# Fitting an antibody to a ferredoxin surface

The antibody Fv in this study covered a loop-rich surface of a 2Fe-2S ferredoxin-type domain-containing protein from Mycolicibacterium, where a cysteine-bearing loop lies beside a stretch of aromatic and acidic residues. All structures and binding outcomes here were computed, not measured.

Target sequence: MGALGRLRRLVARDDGTPPATPRIPEFTVYLDRSQRELAVAQDVSVLEAIEAAGVEAPNSCRNGICGSCETRIISGAPVHRDWYLDDEQRRSGAVMTICVSRAEPGSHLVLDL

Starting antibody: VH: QVQLVQSGAEVKKPGSSVKVSCKASGGISDQPLTSWVRQAPGQGLEWMGWIIPINGDTNYAQKFQGRVIITADESSNTAYMELNSLKSEDTAVYYCAKLVRITSRGGRYITTTSGIIWGQGTMVTVSS VL: DIVLTQTPLSLPVSLGDQASISCRSSQSLVSSSGNTFLHWYLQKPGQSPKLLIYKVSNLFSGVPDRFSGSGSGTDFTLKISRVEAEDLGVYFCSQLSSDLRLTFGAGTKLELK

Predicted starting complex, target first:
């Protein structure tokens, strides 16, 4: 049971509550098939941000090991943090593991979701 | 070279508990999976559970649910497995096993290497 | 649950023989991204298991090239081109599931005739 992971989410706002103070996201993500723009805060994974927006994405272990959350990148450059992808996949920039991998601060990803 | 060193052998009475430690050293990444596996004399390998130390998430085999507690101390790179309410059939060698990432000669991680290395094992003998 | 079935359970050899060990999975181990977390370990008498081959066919650091691994889907094979005394022991195949559960074959004891 991941109590520390839950603690990091306790201050997050739900979709129905307007923010009292603007948060500067670390980076942004556009979900191409869902037509949803997301802000990804420093303490929130891409997968968590997608789920908070009500979009389903494949996942299992959530720790960058099993590969279930591998997702195709339409545009943008990932910062890989997984244990799953090989060197060629990483260099290609064609996929990322959305449960742990990120983008550079201030950048933008477009995902095939 | 990643190395896993476990605590020493233990002799326990039925009904007691044991806590085995597993300390990792050398190039272990900050998000490793640590698994615990046991091997009763003359038997195969039996998975007990895992921990992901960075966030404390655990998963236990149903056979051990309620009797096993797996914890980790990130500051010391040490994982622990505690097995409660010991019975004679818990006599086994207990192993920690850890996901490894191999660095290249130039220090770059080879992130496609996802094998598992094992500690030396800890014999736990449960007898009256 | 994934079941790994090893054959043979005992493999008597003379030094210098070729040895071949089979591991069959109850279901395909190929992920959607093409990775297969099927590994081989050697447990020498009185020792812990040691990684030999990871992801079907990749030799771990320090493992001699007389070892090789092959296979796909559900059928996997470990081969030793010329058995040496240090190769004796029990060989296990293993896989890591998407929820990170380890599954093991029953083992193959490689022993002298």
């Amino acid at each position: 049971m991941g109590a520390l992971g839950r603690l990091r989410r306790l201050v997050a706002r739900d979709d129905g509550t307007p923010p009292a103070t603007p948060r500067i996201p670390e980076f942004t993500v556009y979900l191409d098939r869902s037509q949803r723009e997301l802000a990804v805060a420093q303490d929130v994974s891409v997968l968590e941000a997608i789920e908070a927006a009500g979009v389903e994405a494949p996942n299992s272990c959530r720790n960058g090991i099993c590969g279930s959350c591998e997702t195709r990148i339409i545009s943008g450059a990932p910062v890989h943090r997984d244990w799953y992808l090989d060197d060629e996949q990483r260099r290609s920039g064609a996929v990322m593991t959305i449960c742990v991998s990120r983008a550079e601060p201030g950048s933008h990803l477009v995902l095939d979701l | 070279q990643v190395q896993l060193v476990q605590s020493g052998a233990e002799v326990k009475k039925p009904g007691s508990s044991v806590k085995v430690s597993c300390k990792a050293s050398g190039g272990i990444s900050d998000q490793p999976l640590t698994s615990w596996v046991r091997q009763a004399p003359g038997q195969g390998l039996e998975w007990m559970g895992w921990i992901i130390p960075i966030n404390g998430d655990t998963n236990y085999a149903q056979k051990f649910q309620g009797r096993v507690i797996i914890t980790a101390d990130e500051s010391s790179n040490t994982a622990y497995m505690e097995l409660n309410s010991l019975k004679s059939e818990d006599t086994a060698v207990y192993y920690c096993a850890k996901l490894v990432r191999i660095t290249s000669r130039g220090g770059r991680y080879i992130t496609t290497t996802s094998g598992i290395i094992w500690g030396q094992g800890t014999m736990v003998t449960v007898s009256s | 649950d994934i079941v790994l079935t090893q054959t043979p359970l005992s493999l008597p050899v003379s030094l210098g023989d070729q040895a071949s060990i089979s591991c069959r999975s109850s279901q395909s181990l190929v992920s959607s991204s093409g990775n297969t977390f099927l590994h081989w370990y050697l447990q020498k008498p009185g020792q812990s298991p040691k990684l030999l081959i990871y992801k079907v066919s990749n030799l771990f650091s320090g493992v001699p090239d007389r070892f090789s691994g092959s296979g796909s889907g559900t059928d996997f094979t470990l081969k030793i081109s010329r058995v040496e005394a240090e190769d004796l022991g029990v060989y296990f195949c293993s896989q890591l599931s998407s929820d990170l559960r380890l599954t093991f074959g029953a083992g193959t004891k490689l022993e002298l005739k």

Antibody residues are marked HC (heavy chain) or LC (light chain) and numbered sequentially along each chain. Unmarked residues belong to the target.

At the start, LC CDR3 met the cysteine loop, LC CDR1 surrounded Tyr84, and HC CDR3 rested on Ile65 and Trp83.

## 1. LC F37Y and LC D99E

The predicted affinity conferred by LC F37Y and LC D99E trailed that of the starting antibody. LC Tyr37 kept phenylalanine's packing against Tyr84 and added a hydrogen bond, but LC Asn35 lost its own packing there, possibly offsetting the gain. LC Glu99, like the aspartate, only grazed Ser60.

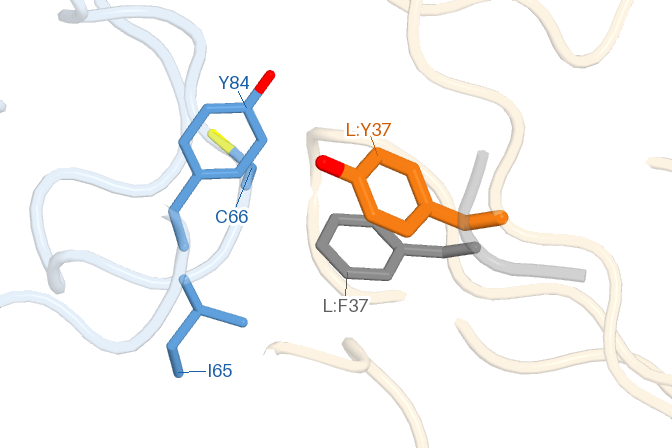
LC F37Y, with the old side chain gray, the new one orange, and target Ile65, Cys66 and Tyr84 blue. The close-ups each come from a single predicted structure, whose polar contacts are dashed; the text follows the consensus of the predictions, so the two can differ.

## 2. HC I52V and LC L100F

The model said HC I52V with LC L100F greatly weakened the interface. HC Ile52 had rested on Asn63, and LC Leu100 on Cys61 and Ile65. The variant could not be placed reliably. Both substitutions remained hydrophobic, suggesting that shape mattered at one or both sites.

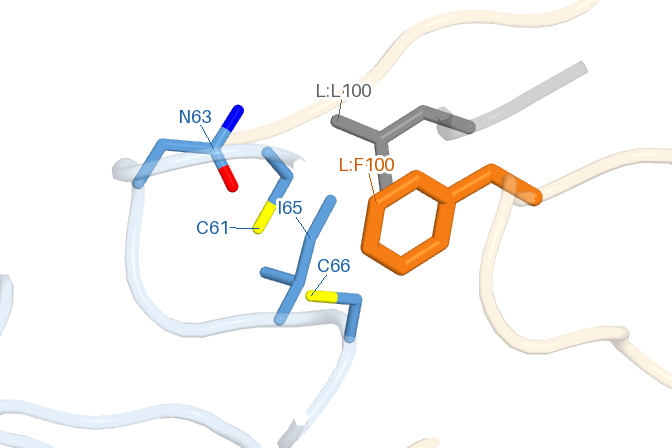
LC L100F beside target Cys61, Asn63, Ile65 and Cys66.

## 3. HC S29V and HC P32F

With the running best as the baseline, HC S29V and HC P32F sharply lowered predicted affinity. HC Ser29 had lacked a steady contact and HC Pro32 had only brushed Trp83, so contacts explained little. No dependable complex emerged, perhaps because replacing the rigid proline reshaped HC CDR1.

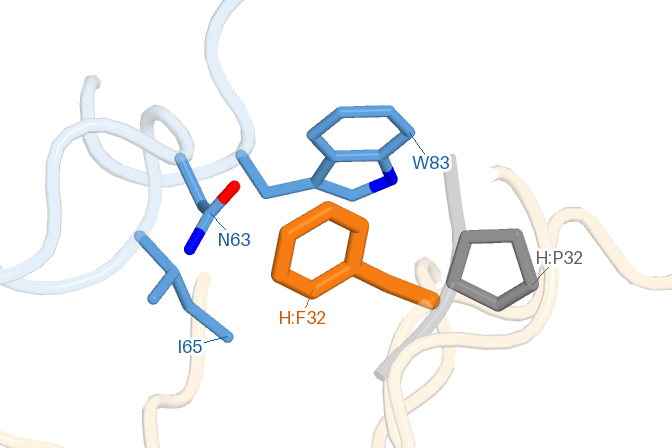
HC P32F near target Asn63, Ile65 and Trp83.

## 4. LC L96V and LC L100R

LC L96V and LC L100R were predicted to make the antibody bind far worse. LC Leu96 had skimmed Ile65, while LC Leu100 had packed against it and Cys61. The new arrangement was uncertain, but arginine's charge would plausibly be costly on that nonpolar patch.

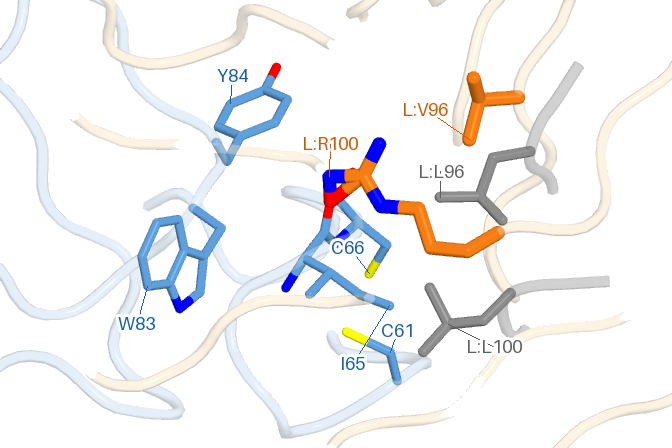
LC L100R and LC L96V with target Cys61, Ile65, Cys66, Trp83 and Tyr84.

## 5. HC V100F and LC L96W

With HC V100F and LC L96W, the modelled antibody held the target less firmly. HC Phe100 just reached Trp83, where valine had made no steady contact, and LC Trp96 lost leucine's light touch on Ile65. HC Asp57 gained a hydrogen bond to Asn63, but HC Leu99 left Ile65, so the added bulk seemed mostly to rearrange contacts.

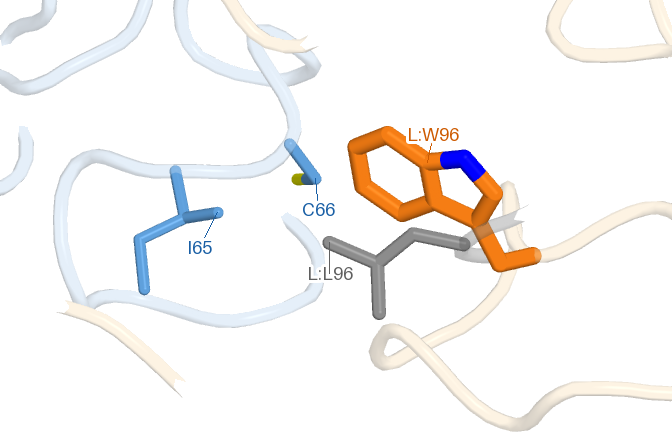
LC L96W near target Ile65 and Cys66.

## 6. HC N55D and HC T112D

Computed binding strength for the HC N55D and HC T112D variant seemed lower than for the running best. The original residues had lightly touched Asn63 and Asp87, respectively. Without a trustworthy structure, repulsion between HC Asp112 and Asp87 remained only a possible cause.

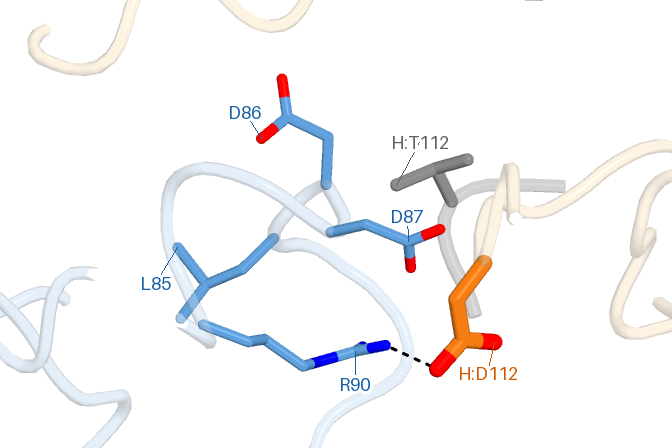
HC T112D with target Leu85, Asp86, Asp87 and Arg90.

## 7. HC S29N and HC I52D

The affinity expected from HC S29N and HC I52D fell far short of the running best, still the starting antibody. The variant found no reliable placement. Since HC Ser29 had no steady partner, trading HC Ile52's packing on Asn63 for a charge was the likelier cause.

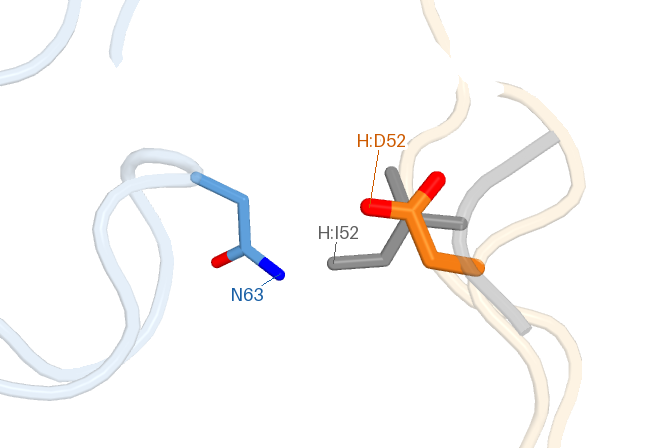
HC I52D beside target Asn63.

## 8. LC S32I and LC S98G

According to the model, LC S32I and LC S98G strengthened the interface. LC Ser32 had made no steady contact, whereas LC Ile32 packed against Glu70 and hydrogen-bonded to it through its own backbone. LC Gly98 gave up serine's packing on Cys66, kept the bond to Ser60 and added a backbone-to-backbone hydrogen bond with Cys61, perhaps because glycine allowed a closer approach. Farther away, HC Thr112 bonded to Asp87. Both substitutions were carried forward.

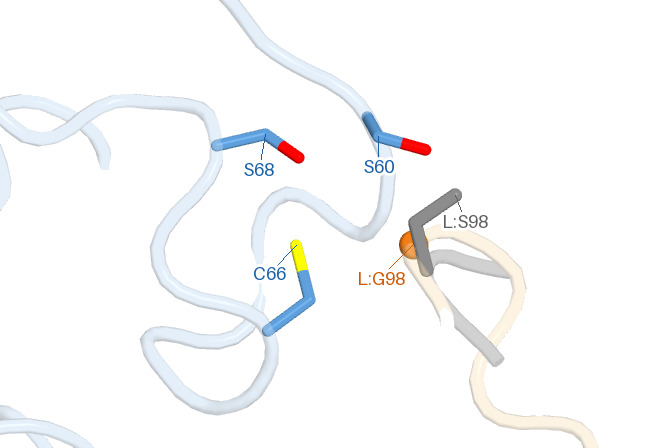
LC S98G with target Ser60, Cys66 and Ser68.

## 9. HC L33V and LC S31D

Against the new running best, HC L33V and LC S31D lowered predicted affinity. HC Val33 still met Ile65, but LC Asp31 kept serine's hydrogen bond to Tyr84 while losing that to Glu70, plausibly because the acids repelled. The antibody shifted, and HC Leu99 came off Ile65 and Trp83.

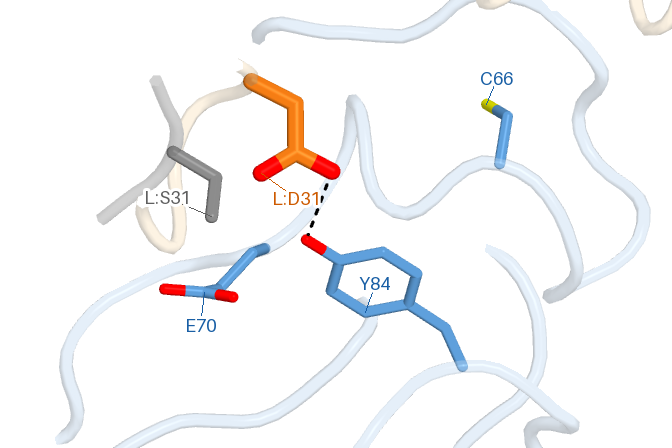
LC S31D among target Cys66, Glu70 and Tyr84.

## 10. HC Y109R and LC F37W

HC Y109R and LC F37W made the antibody a better predicted binder. HC Arg109 turned tyrosine's glancing contact with Glu88 into a salt bridge, despite the nearby positive Arg91. LC Trp37 retained packing on Tyr84, extended it to Ile65 and Cys66, and hydrogen-bonded to the Ile65 backbone. Tryptophan offers a broader ring and an NH donor that phenylalanine lacks. Both substitutions were kept.

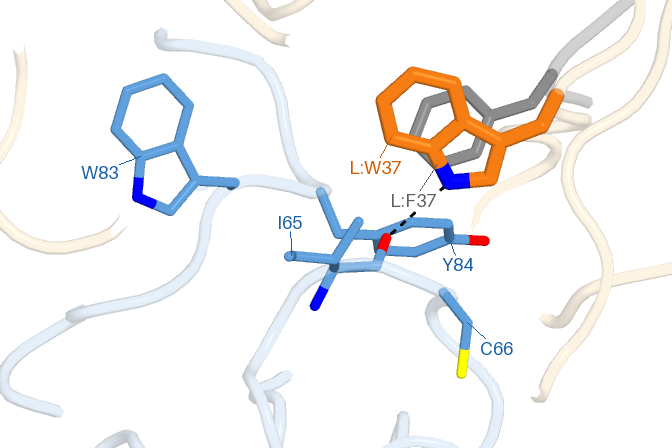
LC F37W with target Ile65, Cys66, Trp83 and Tyr84.

## 11. HC S104R and HC T113D

With HC S104R and HC T113D, the antibody was predicted to hold the target more firmly. HC Arg104 formed a salt bridge with Asp86, where serine had no steady partner. HC Asp113 lay against Asp86 as threonine had, now bringing a like charge, and HC Arg109 lost its bridge to Glu88. The new bridge may have outweighed those costs. The pair joined the running best.

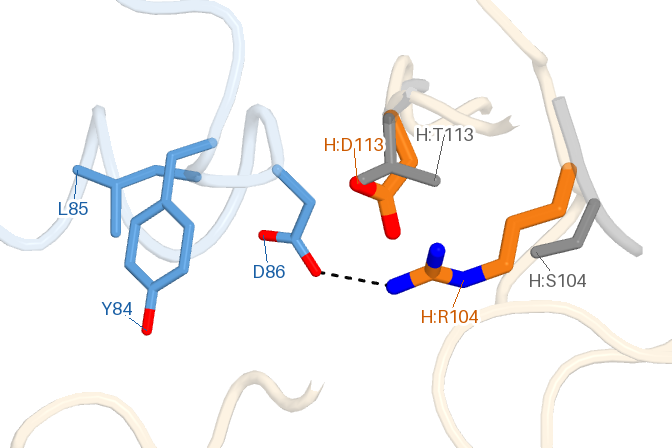
HC T113D and HC S104R near target Tyr84, Leu85 and Asp86.

## 12. HC D30N and HC R101K

Modelled binding strength with HC D30N and HC R101K seemed about level with the running best, so neither was adopted. HC Asn30 loosened aspartate's contact with Trp83. HC Lys101 stayed on Trp83 but lost both arginine's hydrogen bond to the Asp82 backbone and its closeness to the positive Arg90, effects that may have cancelled.

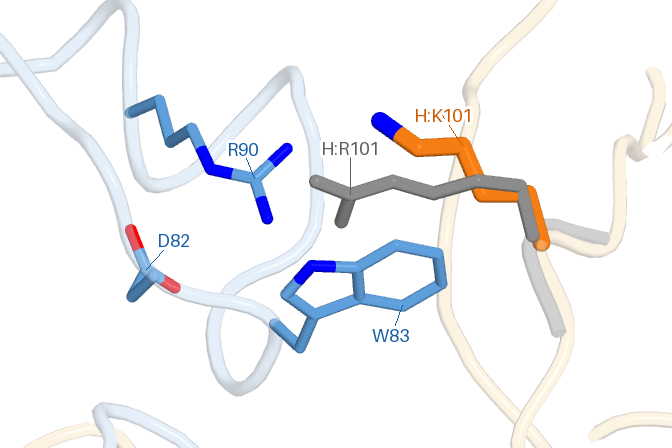
HC R101K with target Asp82, Trp83 and Arg90.

## 13. HC D113E and LC L100K

Predicted affinity with HC D113E and LC L100K trailed the running best by a wide margin. HC Asp113 had adjoined Asp86, and LC Leu100 had covered Cys61, Ile65 and Cys66. No convincing complex formed, and losing leucine's fit was again a reasonable suspect.

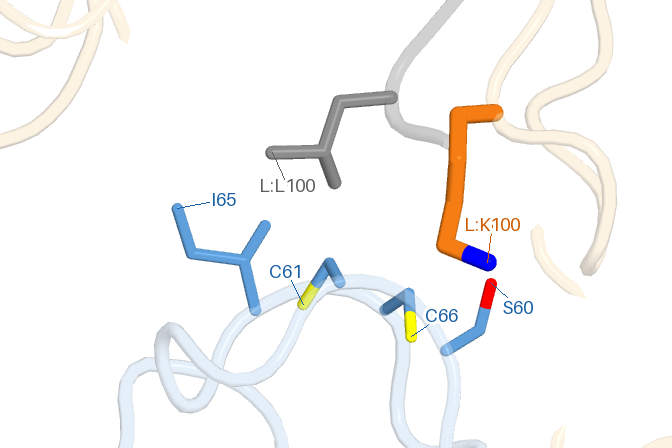
LC L100K, overlaid on the earlier design's pose, with target Ser60, Cys61, Ile65 and Cys66.

## 14. LC G98Y and LC L100W

The model indicated that LC G98Y and LC L100W severely weakened the interface. LC Tyr98 lost glycine's backbone bonds to Ser60 and Cys61. LC Trp100 dropped leucine's contact with Cys61 and bonded to the Ile65 backbone, while LC Trp37 lost its hold on Ile65. The larger rings may have crowded this corner.

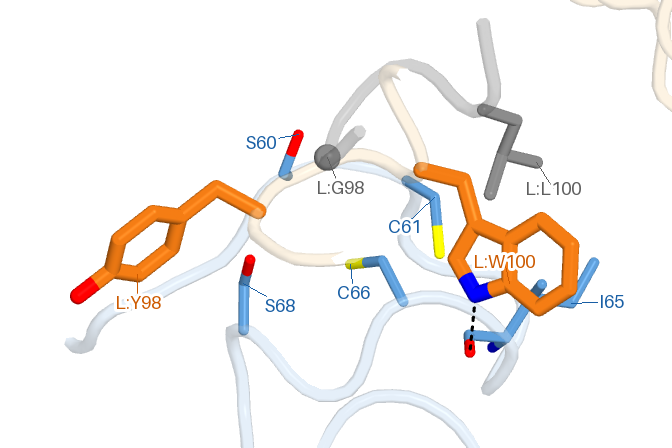
LC L100W and LC G98Y with target Ser60, Cys61, Ile65, Cys66 and Ser68.

## 15. HC P32V and HC L33V

Relative to the running best, HC P32V and HC L33V reduced computed affinity. HC Val32 kept proline's contact with Trp83, and both valines packed against Ile65, which HC Leu33 had only brushed. Although LC Ile32 left Val95, the contacts did not clearly explain the decline.

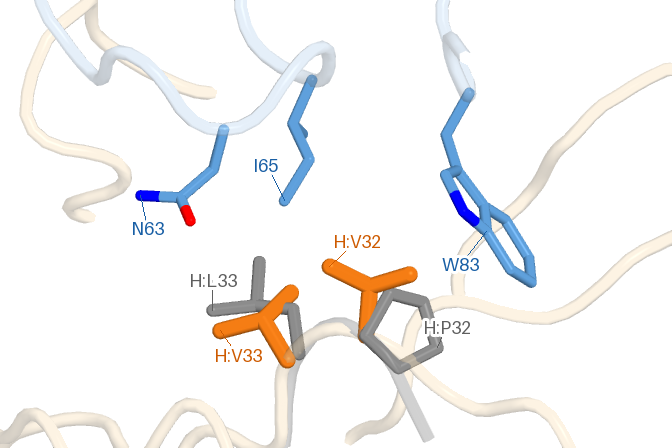
HC P32V and HC L33V near target Asn63, Ile65 and Trp83.

## 16. HC P32D and LC S31K

HC P32D and LC S31K made the antibody a worse predicted binder. HC Asp32 stayed against Trp83, but HC Asp30 lost that contact, and LC Ile32 left Val95. LC Lys31 lay against Glu70 and Tyr84 without serine's hydrogen bond to Tyr84 or a salt bridge, so the new charges may have gone uncompensated.

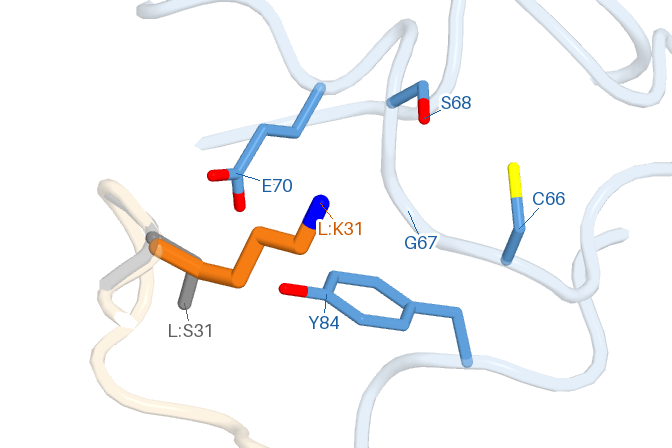
LC S31K with target Cys66, Gly67, Ser68, Glu70 and Tyr84.

## What this target wants

Design 11 was the overall best, with a confidently modelled interface and far better predicted binding than the start. It carried LC S32I, LC F37W, LC S98G, HC S104R, HC Y109R and HC T113D.

Final antibody: VH: QVQLVQSGAEVKKPGSSVKVSCKASGGISDQPLTSWVRQAPGQGLEWMGWIIPINGDTNYAQKFQGRVIITADESSNTAYMELNSLKSEDTAVYYCAKLVRITRRGGRRITTDSGIIWGQGTMVTVSS VL: DIVLTQTPLSLPVSLGDQASISCRSSQSLVSISGNTWLHWYLQKPGQSPKLLIYKVSNLFSGVPDRFSGSGSGTDFTLKISRVEAEDLGVYFCSQLSGDLRLTFGAGTKLELK

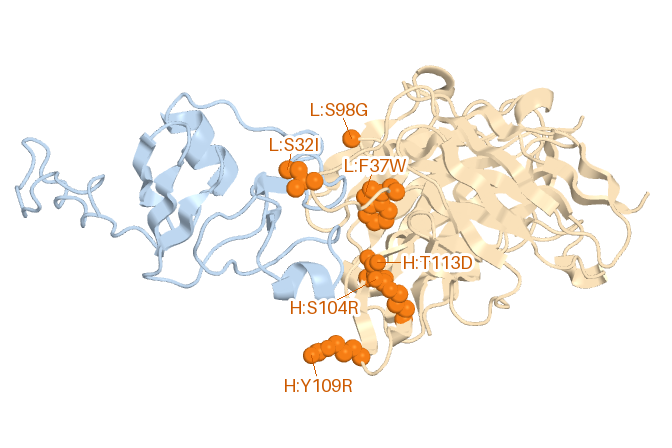
The final complex, with the target pale blue, the antibody pale orange and side chains that differ from the start as orange spheres.

Because substitutions came in pairs, preferences at single positions are inferences. At the cysteine loop, the predictions favored glycine at LC 98 for backbone hydrogen bonding, leucine at LC 100 for nonpolar packing, and isoleucine at HC 52 against Asn63. LC Trp37 and HC Leu99 spanned from Ile65 to Tyr84 and Trp83, respectively.

Around Glu70 and Tyr84, they favored small hydrogen-bonding serines at LC 31 and LC 33, flanking a hydrophobic LC Ile32. At the acidic stretch, they favored arginine at HC 104 facing Asp86 and a neutral, polar HC Thr112 on Asp87.

The predictions argued against charges at LC 31, charges or aromatic rings at LC 100, and bulk at LC 98. They also favored leaving HC Pro32, HC Leu33 and LC Leu96 in place, modest as their contacts looked.